# Mutations in a helical minibinder against a cyanobacterial Crp/Fnr regulator

The starting design was a 64-residue minibinder that laid two helices across a largely helical surface of its target, a putative Crp/Fnr family transcriptional regulator from Cyanophyceae. All structures and binding effects described here were computed, not measured.

Target sequence: MQASLAQITQIKVFADLETTDQLNLQPYTVVKPYGKGEIIFHESDSLPAKLYAVASGVIKVSKTATTGKETILRNLGTREIFAAPALLGNGISPATVTAESDCEILTVEQDALLTAIQQKPDIPLRMLVVFNNRIQQLHETVHGLVSERAIIRFSTSEISSIFRYYIGNRNNSKR

Starting binder sequence: NSREIIREILRGFLELERLILEFPGSPSKLETARKIMRVVRRFIRLIKRRIRAIRREDAEAARQ

Folding the sequences together gives this model.
């Protein structure tokens, strides 16, 4: 099922898109339902060339050790992206993704995403902002490790700086 | 060309997501953090190149 414009705009990386950009993406989107407990993809699966996002519900990202012990890396809810099309480097999933509730997963074809990014730097800037939150979560797990915390804090500061620069520059270009 | 630059941007997102997922279990969290920083800096450089290219394209279109 094709995504609605509301579903597209709800996804964080697409939040700043104009209606025209949303309409251009819409034909290349699919929304697929998953039942609670259903595996969306396994660690080491080959992944298709798509951006994945949570349209509704909650997913779990986890890895399983050779001992069989599962480590939950994070939960992701509505509006969040996962398994970005850049996983296309070699197309191998680094983790298992499972539906924690009944959920709907929105996908966007890579070629349509590339076309949108080419015209709208807002998308990759928003992708960086999404990852900024995830990088900050790493900072919170590295208590007492001064060098690692400083490096992570520096990285998140650089992301914030370019976002403010791009927004300020865009607003000023009307002069 | 601009399409290859955009593909490099997407590859950067893959590498960043991979590093973030690997970080908790990394045998060297310091080196993983350094890799994250390098990917972020490269990604920022690529975005700036794309913004400048869009501005040049817009300026050229306005003259024609």
């Amino acid at each position: 099922m094709q995504a609605s414009l509301a579903q597209i705009t709800q996804i964080k990386v697409f939040a700043d898109l104009e209606t025209t950009d949303q309409l251009n993406l819409q034909p290349y989107t699919v929304v697929k339902p998953y039942g609670k407990g259903e595996i969306i993809f396994h660690e080491s699966d080959s992944l298709p060339a798509k951006l994945y996002a949570v349209a509704s519900g909650v997913i779990k990202v986890s890895k399983t050790a050779t001992t069989g012990k599962e480590t939950i890396l994070r939960n992701l809810g509505t509006r969040e992206i996962f398994a970005a099309p850049a996983l296309l480097g070699n197309g191998i999933s680094p983790a298992t993704v499972t539906a924690e509730s009944d959920c709907e997963i929105l996908t966007v074809e890579q070629d349509a995403l590339l076309t949108a990014i080419q015209q709208k730097p807002d998308i990759p800037l928003r992708m960086l902002v999404v990852f900024n939150n995830r990088i900050q979560q790493l900072h919170e797990t590295v208590h007492g490790l001064v060098s690692e915390r400083a490096i992570i804090r520096f990285s998140t500061s650089e992301i914030s700086s370019i976002f403010r620069y791009y927004i300020g520059n865009r607003n000023n270009s009307k002069r | 060309n601009s399409r290859e630059i955009i593909r490099e941007i997407l590859r950067g997102f893959l590498e960043l997501e991979r590093l973030i997922l690997e970080f908790p279990g990394s045998p060297s969290k310091l080196e993983t953090a350094r890799k994250i920083m390098r990917v972020v800096r490269r990604f920022i450089r690529l975005i700036k190149r794309r913004i400048r290219a869009i501005r040049r394209e817009d300026a050229e279109a306005a003259r024609q």

The binder's first helix ran from target D111, L114 and Q118, past F131, to L138 and V142. Its second helix returned along target I151, F154 and I162 toward P121 and Y166. Each variant was made from the running best, initially this design, and compared with it.

## 1. I9→V and E17→K

Benchmarked against the running best, the I9→V, E17→K variant ranked far lower for predicted binding. In the first helix, binder I9 had only grazed target P124, whereas E17 had hydrogen-bonded to the backbone of target A83 and rested against F131. The variant could not be placed reliably. Lysine cannot accept a hydrogen bond as glutamate does, a plausible cost, although neither mutation was tested alone.

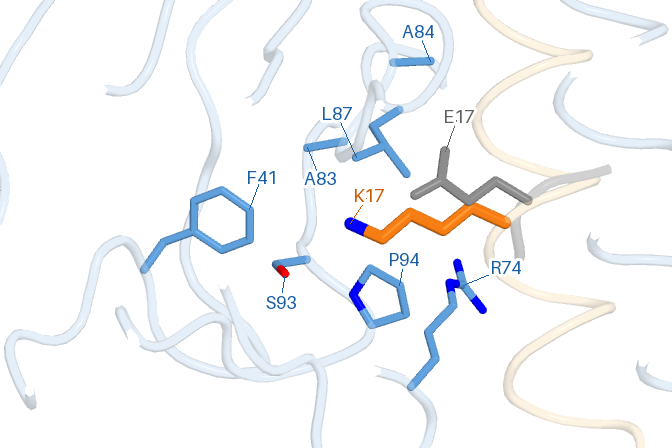
E17→K overlaid on the earlier pose near target R74, A83 and A84, with the old side chain gray, the new one orange and target residues blue. In every panel, a dashed line is a polar contact in that particular model; the text goes by what most predictions agree on, which may be fewer bonds.

## 2. E17→L

After E17→L, the predicted affinity was lower, and the binder's position was uncertain. Leucine could in principle still lie against target F131, but its side chain cannot hydrogen-bond to the A83 backbone. This suggested that the glutamate's polar end mattered.

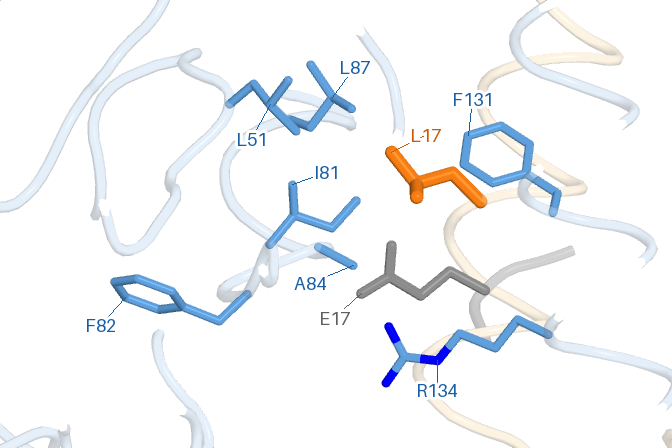
E17→L among target F82, A84, F131 and R134.

## 3. F13→M, R41→Y and F43→W

Modelled binding after F13→M, R41→Y and F43→W was much weaker. Binder F13 and F43 had together covered target P124, M127, L128 and F131, while binder R41 had formed a salt bridge with target E158. No dependable arrangement emerged. Reshaping the hydrophobic cluster, removing the charge pair, or both could have been responsible.

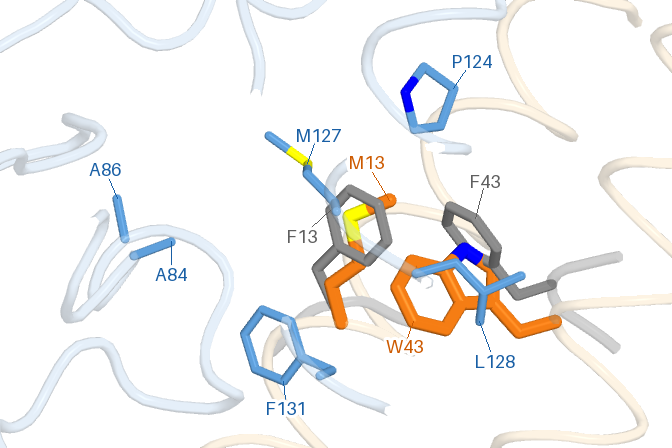
F13→M and F43→W beside target P124, M127, L128 and F131.

## 4. S2→L and I44→N

The S2→L, I44→N variant ranked below the running best for predicted binding. Binder S2 had hydrogen-bonded to target Q118, and I44, in the second helix, had lain against target E158 and I162. The new contacts were unresolved, but losing the serine hydroxyl and putting a polar amide beside I162 were both plausible penalties.

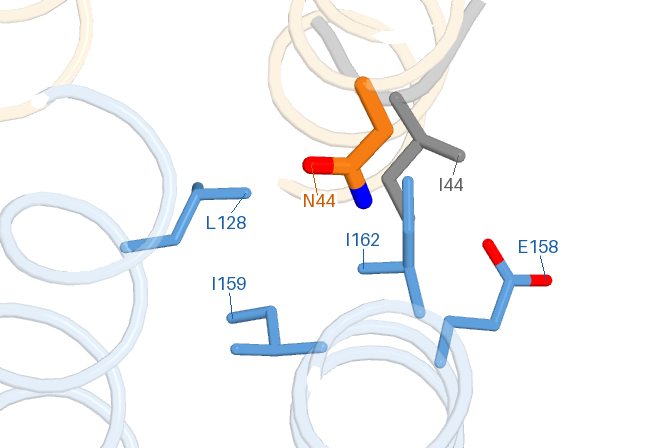
I44→N overlaid on the earlier pose, with target L128, E158, I159 and I162.

## 5. I6→Y

With I6→Y, the computed affinity fell. Binder I6 had nestled among target L114, I117 and Q118, on one face of a helix. The variant had no trustworthy placement, but the larger tyrosine ring may have been too bulky for this spot.

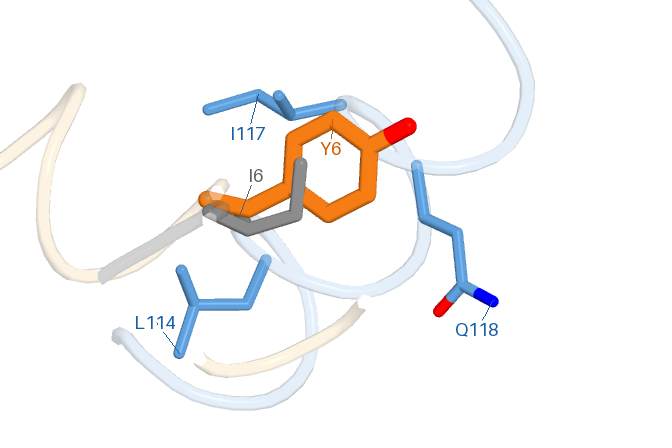
I6→Y next to target L114, I117 and Q118.

## 6. E17→P and V40→I

Binding after E17→P and V40→I was predicted to be far weaker. Binder E17 had bonded to the target A83 backbone and V40 had touched target I159; where their replacements sat was unclear. Proline removes the carboxylate and tends to disrupt a helix, making it the likelier cause, though extra bulk at binder position 40 could have contributed.

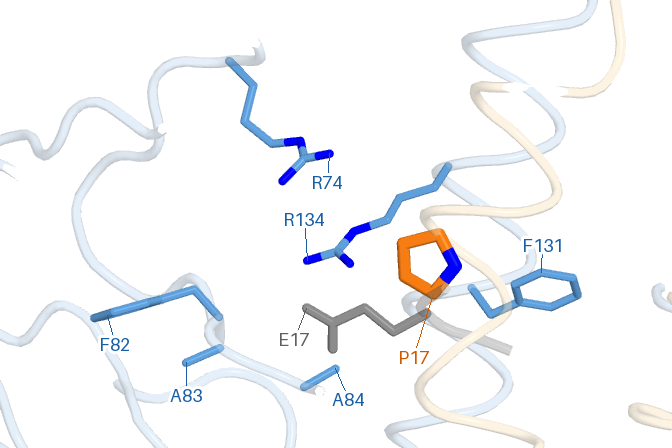
E17→P near target A83, A84, F131 and R134.

## 7. F23→Y, L30→V and I47→A

Compared with the running best, the F23→Y, L30→V, I47→A variant ranked lower for modelled binding. Binder F23 had met target L138, V142 and I152, binder L30 had met target S147 and E148, and binder I47 had met target P124, L125 and I162. The complex was poorly defined. A hydroxyl added to a nonpolar patch, or the shortened hydrophobic side chains, may have loosened the fit.

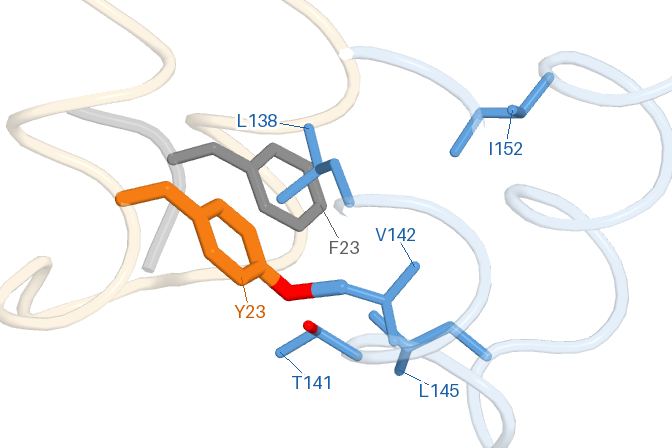
F23→Y with target L138, V142, L145 and I152.

## 8. F23→V and K48→G

After F23→V and K48→G, the expected affinity was much lower, with no reliable binding geometry. Valine has less reach than the binder F23 ring that had covered target L138, V142 and I152. Glycine removed the binder K48 side chain that had leaned on target I162, and it can also destabilize a helix. Either change could have mattered.

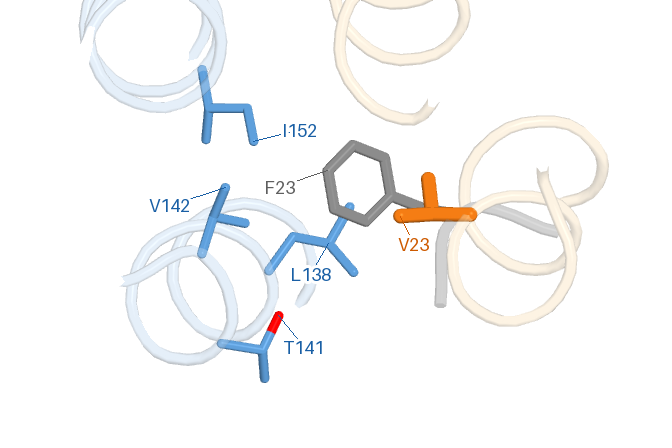
F23→V overlaid on the earlier pose, with target L138, T141, V142 and I152.

## 9. L14→G

Predicted binding after L14→G was stronger, and this variant replaced the starting design as the running best. Binder L14 had contacted target L88, whereas glycine only skimmed A84 and P85. Elsewhere, binder R3 gained a hydrogen bond to target Q118. The leucine may have crowded this part of the target, so that removing it let the first helix settle better.

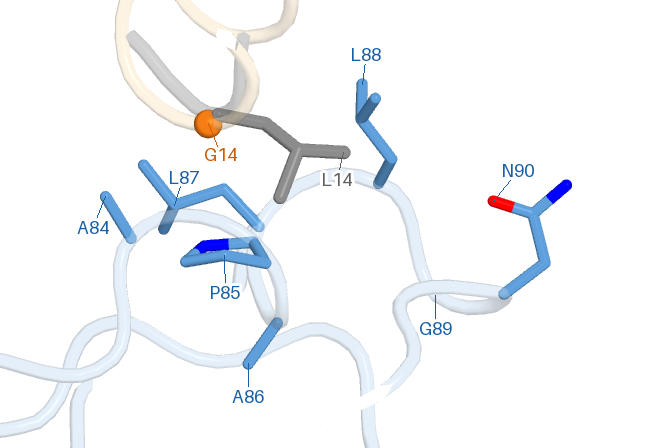
L14→G facing target A84, P85 and L88.

## 10. F13→Q and G14→D

Set against the running best, the F13→Q, G14→D variant ranked far lower for computed binding. Binder F13 had been surrounded by target P124, M127, L128 and F131, with G14 close to target A84 and P85. The new placement was uncertain. Glutamine probably suited the hydrophobic patch poorly, and aspartate brought bulk and charge to an apparently tight spot, but their effects were not separated.

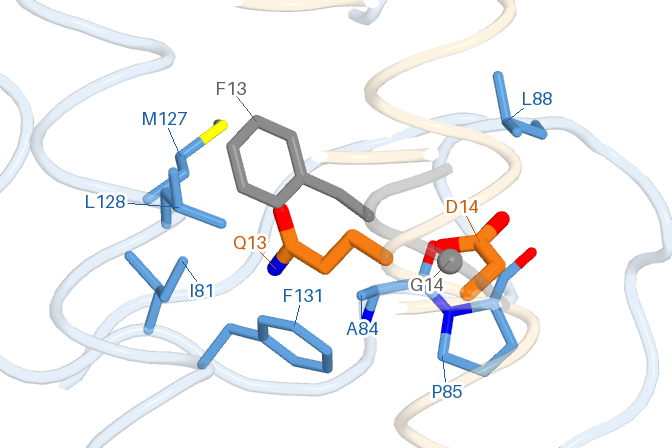
F13→Q and G14→D near target A84, P85, M127 and F131.

## 11. I6→A and M37→L

Following I6→A and M37→L, the predicted affinity was higher, and both were carried forward. Binder A6 kept contact with target I117 but gave up L114 and Q118. Binder L37 retained methionine's partners, target I151 and F154, and added S155. Binder A33, V40 and R55 lost contacts with target E148, S155 and Y165, respectively. A preference for a small residue at position 6 would fit the tyrosine result, but the contacts did not clearly explain the gain.

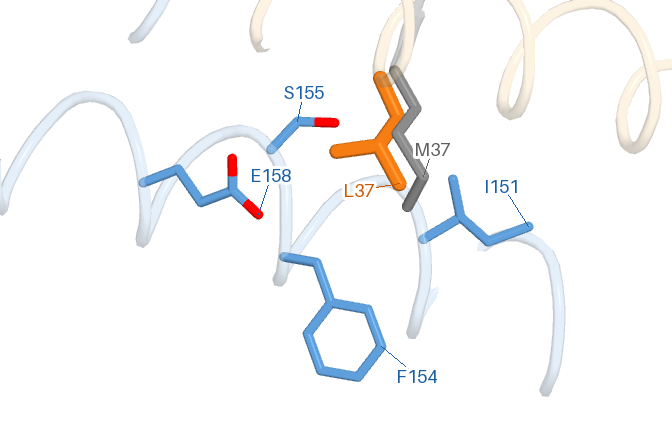
M37→L beside target I151, F154, S155 and E158.

## 12. R50→L and D58→R

Binding after R50→L and D58→R was modelled as stronger, making this the running best. Binder position 50 exchanged its contact and backbone hydrogen bond with target Q118 for nonpolar contact with P121. Binder D58 had lacked a stable partner, while the longer arginine hydrogen-bonded to the target Q119 backbone. Either could have helped. Packing also shifted: binder R41, I44 and I51 gained contacts, and F23, L30 and A33 lost some.

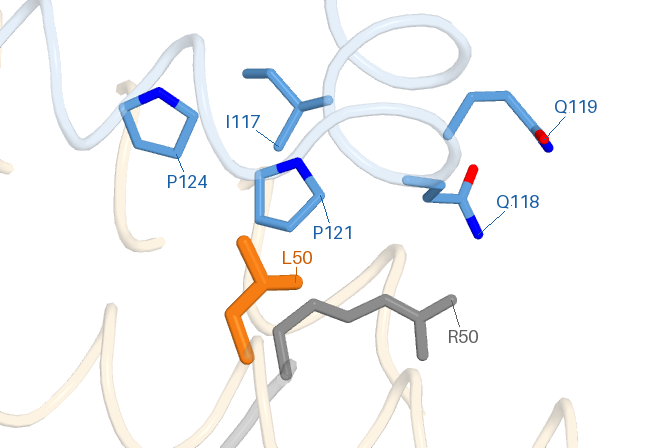
R50→L near target Q118, Q119 and P121.

## 13. L21→D, A33→Y and L37→I

The L21→D, A33→Y, L37→I variant ranked about level with the running best for predicted binding and was not kept. Binder D21 stayed against target L73 and P94 and added a salt bridge to R74. Binder A33 had only brushed target I151, whereas tyrosine reached L138 and V142 and hydrogen-bonded to H139. Binder position 37 moved from target I151 and F154 to I152, and binder R41 and K48 lost contacts. These losses may have offset the new interactions.

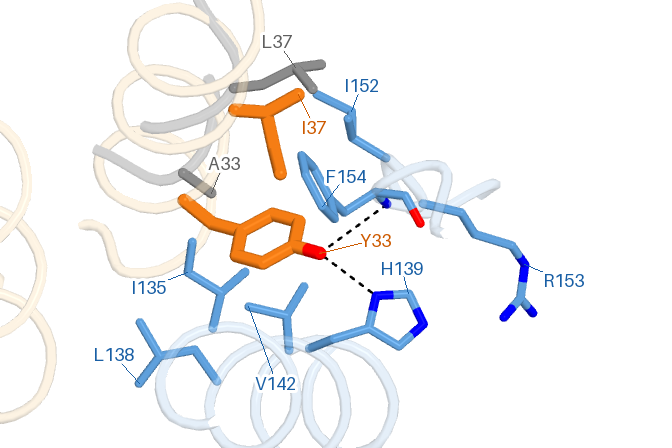
A33→Y and L37→I with target L138, H139, V142, I152 and F154.

## 14. R3→N

After R3→N, the computed affinity was lower. Binder R3 had formed a salt bridge with target D111, hydrogen-bonded to its backbone and to T115 and Q118, and lain along L114. Asparagine engaged only Q118, and binder R55 also let go of target N169. The short, neutral amide apparently could not replace arginine's reach and charge.

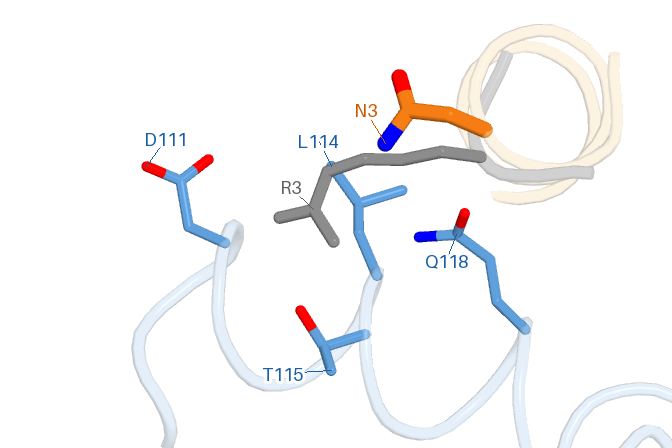
R3→N opposite target D111, L114, T115 and Q118.

## 15. R41→S and I44→F

Predicted binding after R41→S and I44→F was about the same, so the running best stood. Binder R41 had rested on target F154, while serine found no lasting partner. Binder F44 kept target E158 and I162 but lost L128, which binder F13 picked up. The arginine therefore seemed dispensable here, and position 44 appeared to tolerate a larger hydrophobic group, although opposing effects could have cancelled.

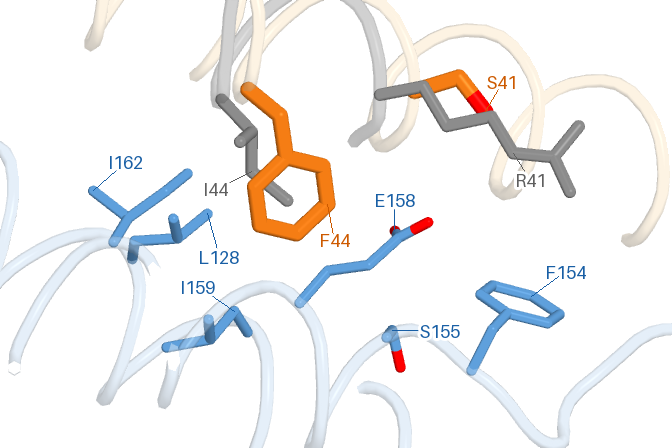
I44→F and R41→S near target L128, F154, E158 and I162.

## 16. I51→V and R55→Y

Benchmarked against the running best, the I51→V, R55→Y variant ranked roughly equally for modelled binding and was set aside. Binder V51 still touched target Y166 but no longer P121 or Y165. Tyrosine at binder position 55 lost arginine's hydrogen bond to target N169 and made no persistent contact. These interactions near the end of the interface seemed to contribute little.

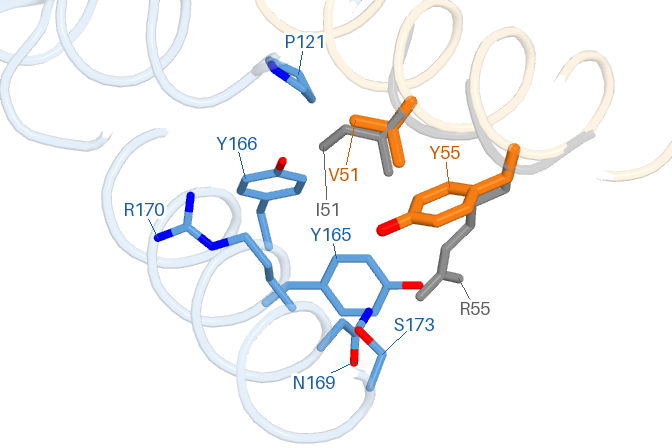
I51→V and R55→Y beside target P121, Y165, Y166 and N169.

## 17. R41→F, F43→I and R52→I

With R41→F, F43→I and R52→I, the predicted affinity rose, and all three were retained. Binder F41 lay against target E158 as well as F154, and I43 preserved the contact with target L128. Binder position 52 went from grazing target Y165 to having no regular partner. Binder E17 regained its hydrogen bond to the target A83 backbone, and target L128 met binder F13 in place of I44. Aromatic packing against F154 was a plausible benefit, but no mutation was isolated.

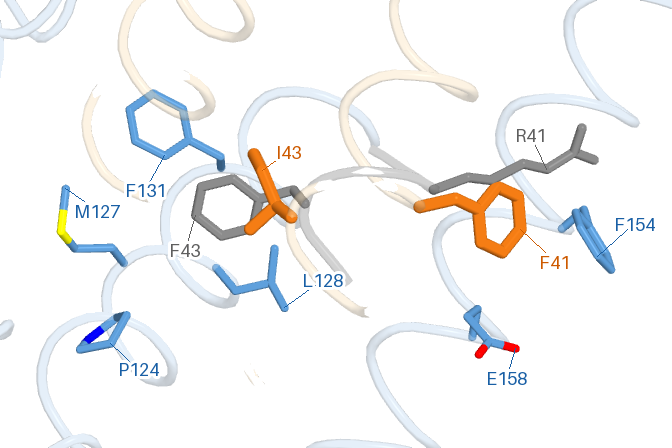
R41→F and F43→I with target L128, F131, F154 and E158.

## The resulting design and the target's preferences

Variant 17 was the best overall and ranked far above the start for predicted binding. It carried I6→A, L14→G, M37→L, R41→F, F43→I, R50→L, R52→I and D58→R, and its interface was modelled with confidence.

Final binder sequence: NSREIAREILRGFGELERLILEFPGSPSKLETARKILRVVFRIIRLIKRLIIAIRRERAEAARQ

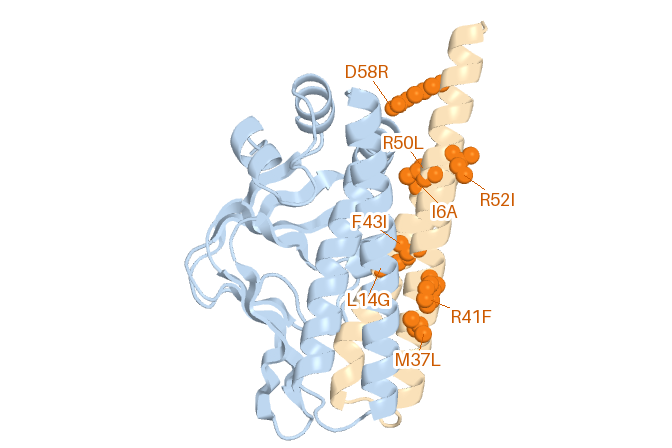
The final complex, with the target pale blue, the binder pale orange and side chains that differ from the start as orange spheres.

Along the binder's first helix, the predictions favored hydrophobic packing with specific polar anchors. Single mutations supported a long, positive R3 beside target D111 and an acidic E17, which in the final model bonded to the target A83 and A84 backbone and paired with R134. Binder L10, F13, I20 and F23 covered the nonpolar surface from target L114 to V142, though the case for phenylalanine at 13 and 23 rested on combined mutations. Glycine was preferred to leucine at binder position 14, and alanine was accommodated at 6.

Along the second helix, the predictions favored nonpolar side chains at binder positions 37 and 41 against target F154, and at 43, 44, 47 and 50 across target L128, I162 and P121, with R58 reaching the target Q119 backbone. They disfavored tyrosine at binder position 6 and the replacements tried for R3 and E17. Less certainly, they also argued against polar residues at 13, 14 or 44 and against shortening the side chains at 23, 47 or 48.